# A minibinder against ribosomal protein uL14

A tryptophan marks the site, sitting on a β-strand whose backbone is available for pairing. It belongs to the target, large ribosomal subunit protein uL14 of Saccharolobus solfataricus. All structures and effects described here come from computation, not measurement.

Target sequence: MSEKIQVLGSRKGLTPALQHYSVVNVADNSGGKEAMIIGVYGYRGVLRRVPFANIADMVMVSIKKGTPEVRKQKFRAVIVRQRMPYRRPDGTWISFEDNAVVIINPDGTPKGTEVRGPIAREAAERWPKIASLATLVV

Starting binder, 66 residues: DPPPLTARVDLVLPPGSDLVRVEVHIFDEDGRPGDLITFLSFDPSPETVDRLVRAGDRAARAALAQ

Backbone model:
Amino acid sequence: MSEKIQVLGSRKGLTPALQHYSVVNVADNSGGKEAMIIGVYGYRGVLRRVPFANIADMVMVSIKKGTPEVRKQKFRAVIVRQRMPYRRPDGTWISFEDNAVVIINPDGTPKGTEVRGPIAREAAERWPKIASLATLVV
Amino acid sequence: DPPPLTARVDLVLPPGSDLVRVEVHIFDEDGRPGDLITFLSFDPSPETVDRLVRAGDRAARAALAQ
């Protein structure tokens, strides 16, 4: 069983979870609707590879759709939903229907007051202030 | 008052495959598709199936308790 892990919907088995230029939904009421990942915080890997971002990682995004107050601006954000299945320690893989982020301020607090839809437990554990706004943690 | 959210848990065991997939479908107050959460494994043991079904059930119950 150990080598059968593949990205659902891909036969090549080589698909990063989220990377530079991925477009994601904004799951909060901060004013954003869609954002593009333009950077991944804390990536210290090989310089010749594009950084990968996974659930619960902090990323830099540019707001592509949203209110005029936030559109075209860059924000820090946390990945709270991910389509690419990821493995939990108990051997379970989890997948969400979309890729989504929650916008945060530089101090780590959410910019919005509400988080819509489910968020991954991993994000809730790493970011308690986001968890307090979530209605469904899976 | 809006109608309560509904949820459906589907167990999918494709023939000829080790895939165990549990899909949690959450519907909005109009009965339209809202959210989908998928739990899956490539270990078809009865223990794994039970674990994934319980994870799906827990997620569905949490969604309905909102």

The binder's third strand pairs with the target, with Leu36, Thr38 and Leu40 making backbone hydrogen bonds to target Glu97, Ser95 and Trp93. Its helix reaches target Asp90, Thr92 and the C-terminal tail. Every mutation is made in the binder, starting from the parent, the best design so far.

## Trial 1: Ala37, Glu40, Arg42, Glu62

With alanine in place of Ile37, glutamate in place of Leu40 and Ala62, and arginine in place of Phe42, the design is predicted to bind far worse. In the parent, Ile37 fits against target Ile94, Phe96, Pro118 and Val138, while Leu40 covers target Pro85 and Trp93. The variant cannot be placed reliably, so lost hydrophobic packing is only a likely cause.

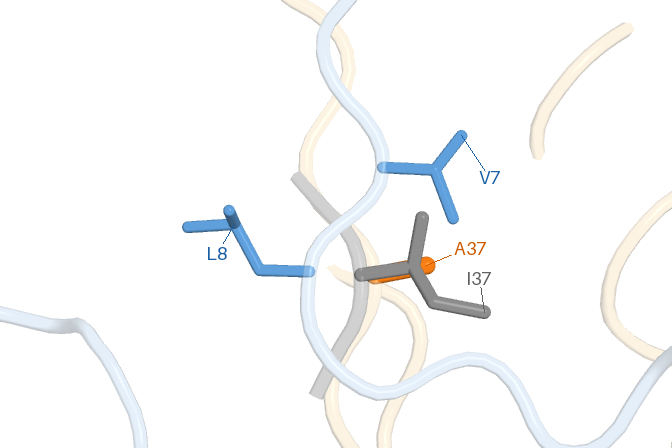
Alanine (orange) in place of Ile37 (gray), with target Val7 and Leu8 (blue) and the parent overlaid on the new pose. Dashes in these pictures mark polar contacts in a single prediction; only those that persist from model to model count as bonds in the text.

## Trial 2: Phe13, Tyr35, Met40, Glu55

Phenylalanine in place of Leu13, tyrosine in place of Asp35, methionine in place of Leu40 and glutamate in place of Ala55 are together expected to help slightly. Tyr35 retains the contact with target Pro118 and adds a hydrogen bond to the neighboring Gly117 backbone. Glu55 forms a salt bridge with target Arg121, though it also approaches the target's like-charged Asp90. Met40 preserves leucine's contacts, and Phe13 has no lasting partner. This design becomes the parent.

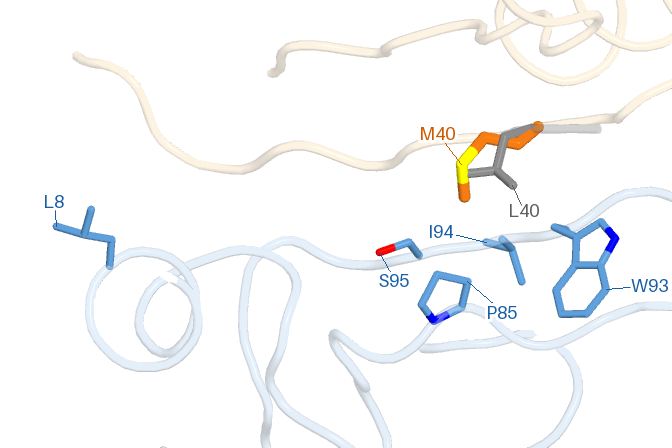
Methionine in place of Leu40, with target Pro85, Trp93 and Ser95.

## Trial 3: Val35, Leu39, Asp40, Ala41

Valine in place of Tyr35, leucine in place of Phe39, aspartate in place of Met40 and alanine in place of Ser41 are expected to reduce affinity sharply. No trustworthy arrangement of the complex emerges. The mutations remove the rings resting on target Pro118 and Ile94 and offer a charge to the Trp93 surface, any of which could contribute.

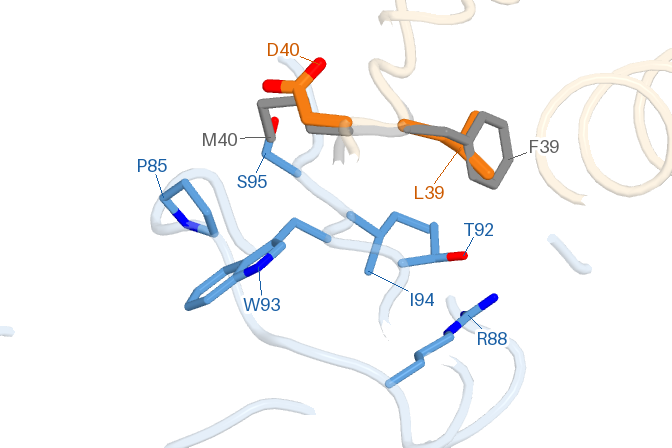
Aspartate in place of Met40 and leucine in place of Phe39, with target Pro85, Thr92, Trp93 and Ile94.

## Trial 4: Lys34, Met35, Ser38, His41

A design with lysine in place of Gly34, methionine in place of Tyr35, serine in place of Thr38 and histidine in place of Ser41 is predicted to bind worse. Ser38 maintains the strand pairing, and His41 gains a hydrogen bond to the backbone of target Gly91. However, Met35 lacks tyrosine's bond to target Gly117, and both Ile37 and Phe39 leave target Ile94. These losses may outweigh the gains.

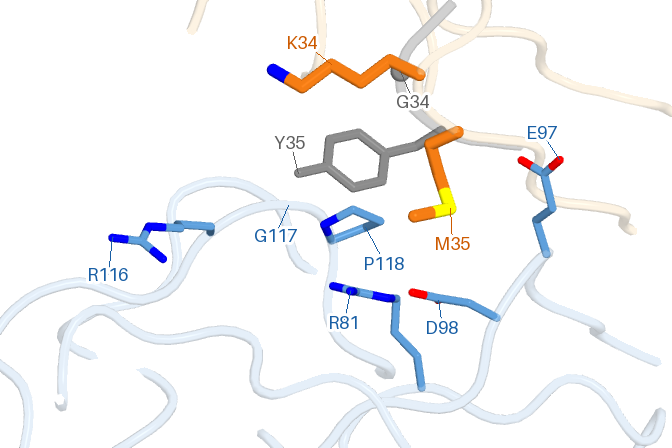
Methionine in place of Tyr35 and lysine in place of Gly34, with target Arg81, Glu97, Gly117 and Pro118.

## Trial 5: Leu39, Asp40

Leucine in place of Phe39 and aspartate in place of Met40, now without other mutations, are expected to hurt badly. Leu39 still meets target Thr92 and Ile94. Asp40 holds the backbone bond to target Trp93 but no longer covers that residue or Pro85. Aspartate is the likelier culprit, since a short, strongly hydrated carboxylate is a poor partner for nonpolar rings.

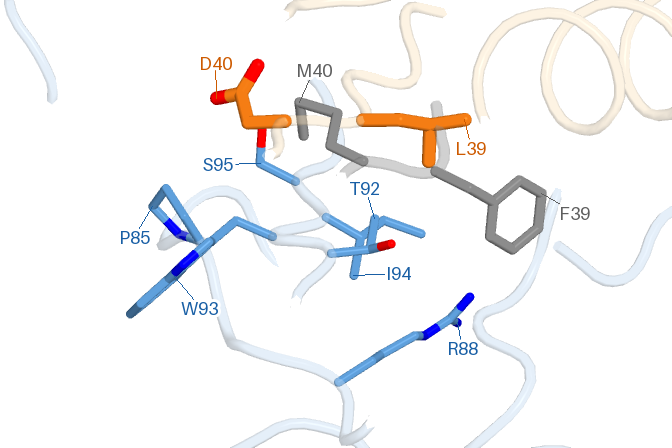
Aspartate in place of Met40 and leucine in place of Phe39, shown with target Pro85 and Thr92 through Ser95.

## Trial 6: Ser6, Val59, Glu62

Serine in place of Thr6, valine in place of Ala59 and glutamate in place of Ala62 are expected to enhance affinity. Where alanine only grazes target Leu136 and Val138, the larger Val59 settles against both. Binder Phe39 also reaches Val138, and binder Arg58 hydrogen-bonds to the backbone of target Val137 and Val138. Ser6 and Glu62 make little or no contact, so a closer fit around the tail plausibly explains the gain. All three mutations pass into the new parent.

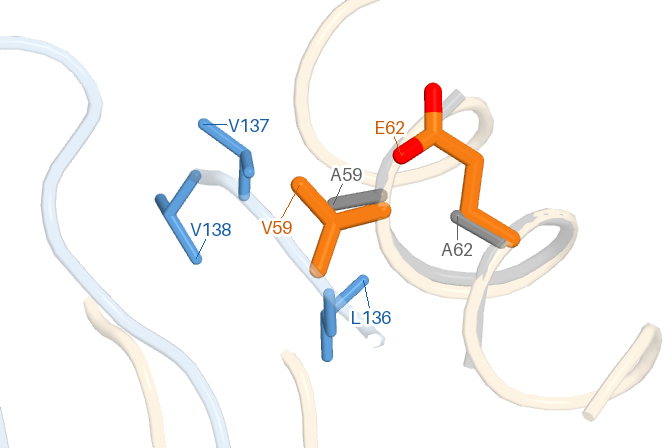
Valine in place of Ala59 and glutamate in place of Ala62, with target Leu136, Val137 and Val138.

## Trial 7: Lys36, Val37, Thr66

Lysine in place of Leu36, valine in place of Ile37 and threonine in place of Gln66 leave predicted binding about the same. Position 36 bonds to target Glu97 through its backbone, which lysine can do equally well. Val37 gives up target Pro118 but keeps Phe96 and Val138, and Thr66 stays against target Thr135 without glutamine's hydrogen bond. The parent is retained.

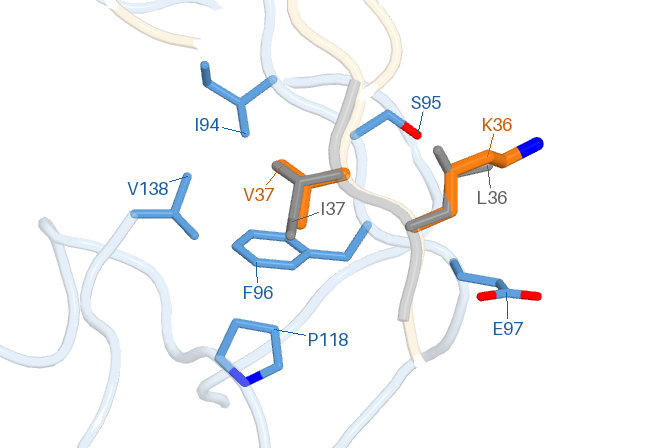
Valine in place of Ile37 and lysine in place of Leu36, with target Phe96, Glu97, Pro118 and Val138.

## Trial 8: His36, Phe40, Gln42, Phe59

Given histidine in place of Leu36, phenylalanine in place of Met40 and Val59, and glutamine in place of Phe42, the binder is predicted to bind worse. Yet contacts grow: His36 adds a hydrogen bond to target Glu97, Phe40 and Gln42 reach target Val7, and Phe59 extends to target Pro118. Meanwhile Ile37 loses that proline and Tyr35 loses target Gly117, suggesting that added bulk displaces useful interactions.

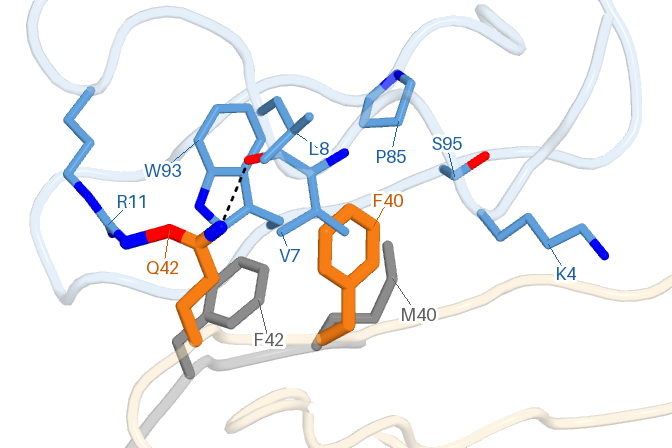
Phenylalanine in place of Met40 and glutamine in place of Phe42, with target Val7, Arg11, Pro85 and Trp93.

## Trial 9: Asn37, Ser51

Asparagine in place of Ile37 and serine in place of Arg51 are expected to reduce affinity greatly. The binder's position becomes uncertain, but chemistry suggests two causes. Asparagine brings a polar amide to the hydrophobic patch around target Phe96, and serine cannot reproduce arginine's salt bridge to target Asp90.

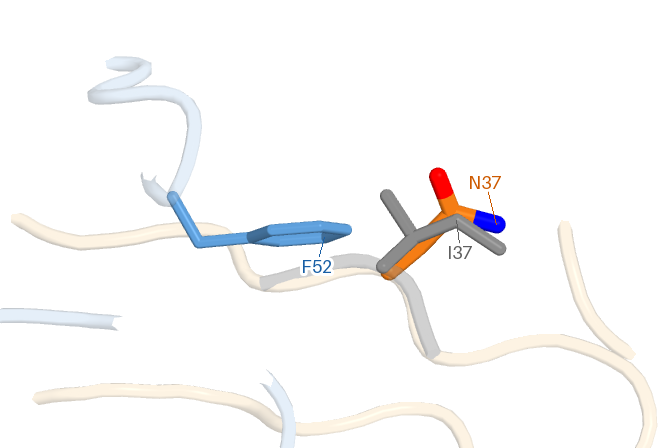
Asparagine in place of Ile37, with target Phe52 and the parent overlaid on the new pose.

## Trial 10: Val35, Arg42, Val63

With valine in place of Tyr35 and Ala63, and arginine in place of Phe42, the design is predicted to bind far worse. Val35 touches target Pro118 but loses Gly117, and Arg58 loses its bond to target Val138. Arg42 and Val63 keep their predecessors' contacts. The missing tyrosine may matter, but these modest changes do not fully explain so large a drop.

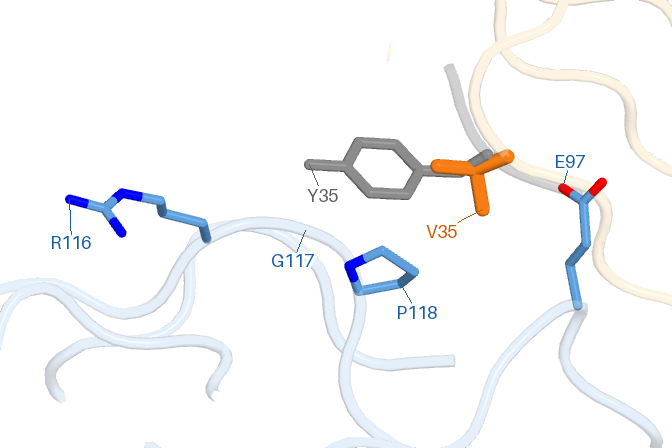
Valine in place of Tyr35, with target Glu97, Arg116, Gly117 and Pro118.

## Trial 11: Arg2, Leu34, Pro36, Ala62

Arginine in place of Pro2, leucine in place of Gly34, proline in place of Leu36 and alanine in place of Glu62 are expected to hurt severely. Proline has no backbone NH to donate and fits poorly in a β-strand. Consistent with this, part of the hydrogen bonding to target Glu97 disappears, and the adjacent Tyr35 parts from target Gly117.

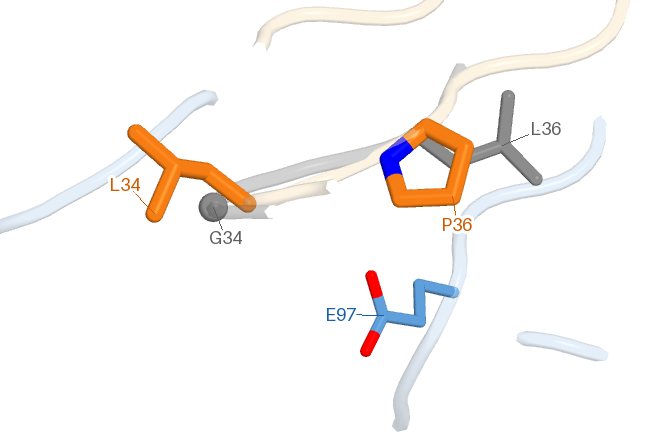
Proline in place of Leu36 and leucine in place of Gly34, with target Glu97.

## Trial 12: Arg2, Leu34

Arginine in place of Pro2 and leucine in place of Gly34, taken by themselves, are expected to enhance affinity slightly. The contacts do not show why: Arg2 has no stable partner, and Leu34 only brushes target Glu97, as glycine does. This design becomes the parent. It also points to Pro36 or Ala62 as the trouble in trial 11, more probably the proline, since earlier parents carry Ala62.

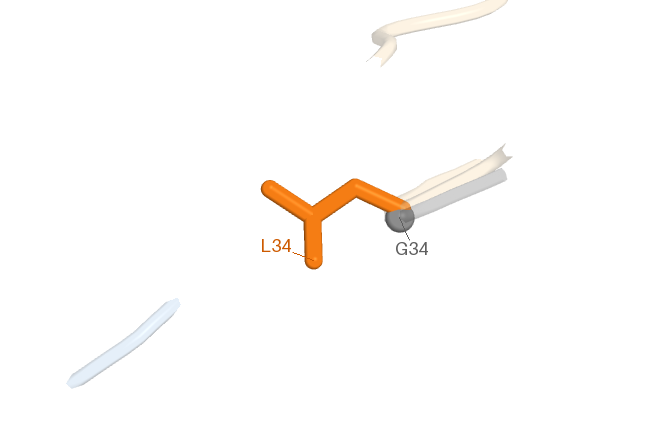
Leucine in place of Gly34, with no target residue near enough to draw.

## Trial 13: Thr6, Thr17

Threonine in place of both Ser6 and Ser17 is expected to make little difference. Thr6 stays clear of the interface, while Thr17 meets target Gln6 and Arg58 loses its bond to target Val138. These shifts may be minor or may cancel, and the parent stands.

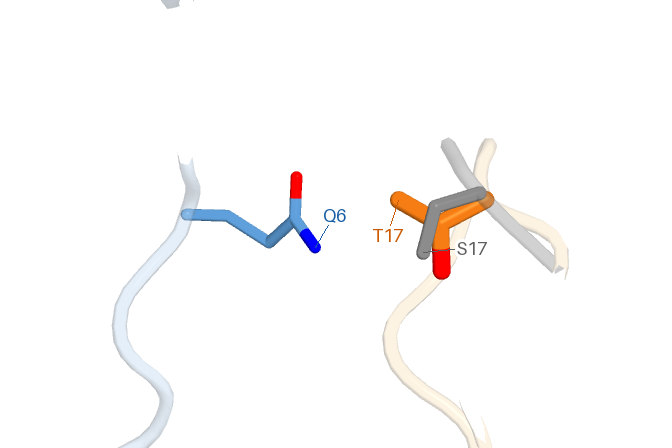
Threonine in place of Ser17, with target Gln6 and the parent overlaid on the new pose.

## Trial 14: Gln41, Arg42

The variant with glutamine in place of Ser41 and arginine in place of Phe42 is predicted to bind worse. Gln41 makes fuller contact with target Gly91. However, Phe42 rests against target Trp93 in this parent, whereas Arg42 lies against target Leu8. Losing the aromatic contact is a plausible cost.

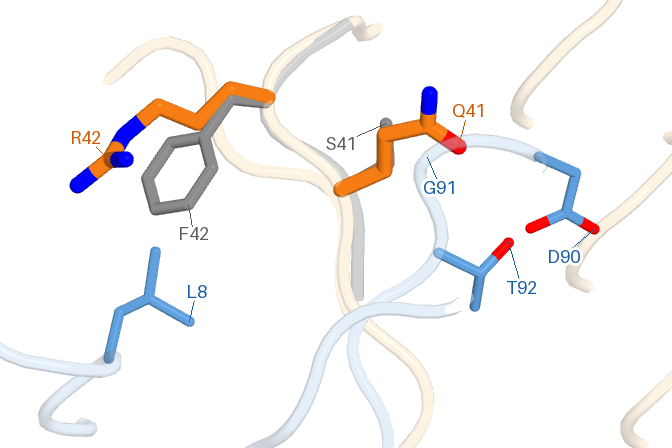
Glutamine in place of Ser41 and arginine in place of Phe42, with target Leu8 and Gly91 and the parent overlaid on the new pose.

## Trial 15: Val35, Ala37, Glu40

Valine in place of Tyr35, alanine in place of Ile37 and glutamate in place of Met40 are expected to reduce affinity steeply. Val35 loses target Gly117, and Ala37 reaches only target Val138. Glu40 keeps its backbone bond but trades packing against target Pro85 and Trp93 for contact with target Leu8 and a salt bridge to Arg11. The new ion pair apparently cannot repay the lost nonpolar contact.

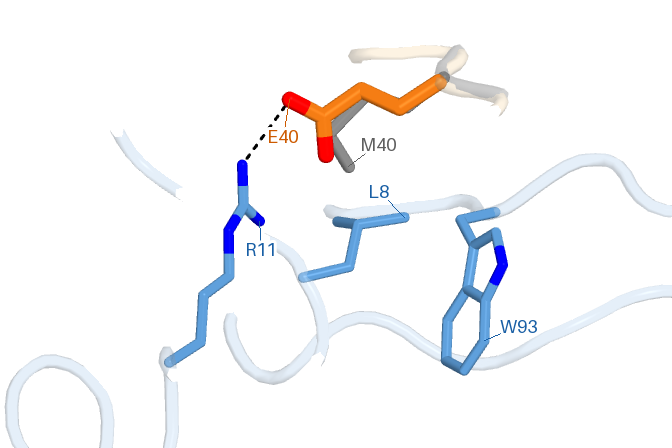
Glutamate in place of Met40, with target Leu8, Arg11 and Trp93 and the parent overlaid on the new pose.

## The resulting design

The best design is that of trial 12, carrying Arg2, Ser6, Phe13, Leu34, Tyr35, Met40, Glu55, Val59 and Glu62. It is predicted to bind far better than the start, with moderate confidence in the modelled interface.

Final sequence: DRPPLSARVDLVFPPGSDLVRVEVHIFDEDGRPLYLITFMSFDPSPETVDRLVREGDRVAREALAQ

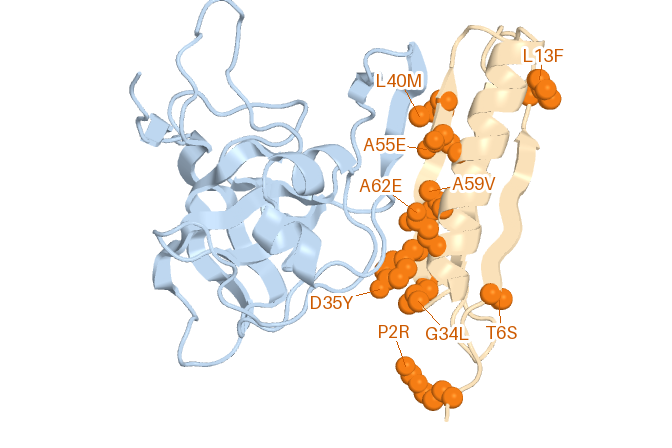
The final complex, with the target pale blue, the binder pale orange and side chains that differ from the start as orange spheres.

## What the target wants

The predictions favor a binder strand that pairs through positions 36, 38 and 40 with target Glu97, Ser95 and Trp93. Its preferred side chains are largely nonpolar: tyrosine at 35 beside target Gly117 and Pro118, isoleucine or valine at 37 against target Phe96, and phenylalanine at 39 over target Ile94. Methionine or leucine at 40 and phenylalanine at 42 suit the tryptophan.

On the helix, the favored designs place valine at 59 against target Leu136 and Val138, with Arg58 bonding to the tail's backbone. Binder Arg51 and Glu55 form salt bridges with target Asp90 and Arg121.

The predictions disfavor designs with an acidic residue at 40, alanine or asparagine at 37, proline at 36, valine at 35 or arginine at 42. Because the mutations come in groups, each of these preferences remains an inference.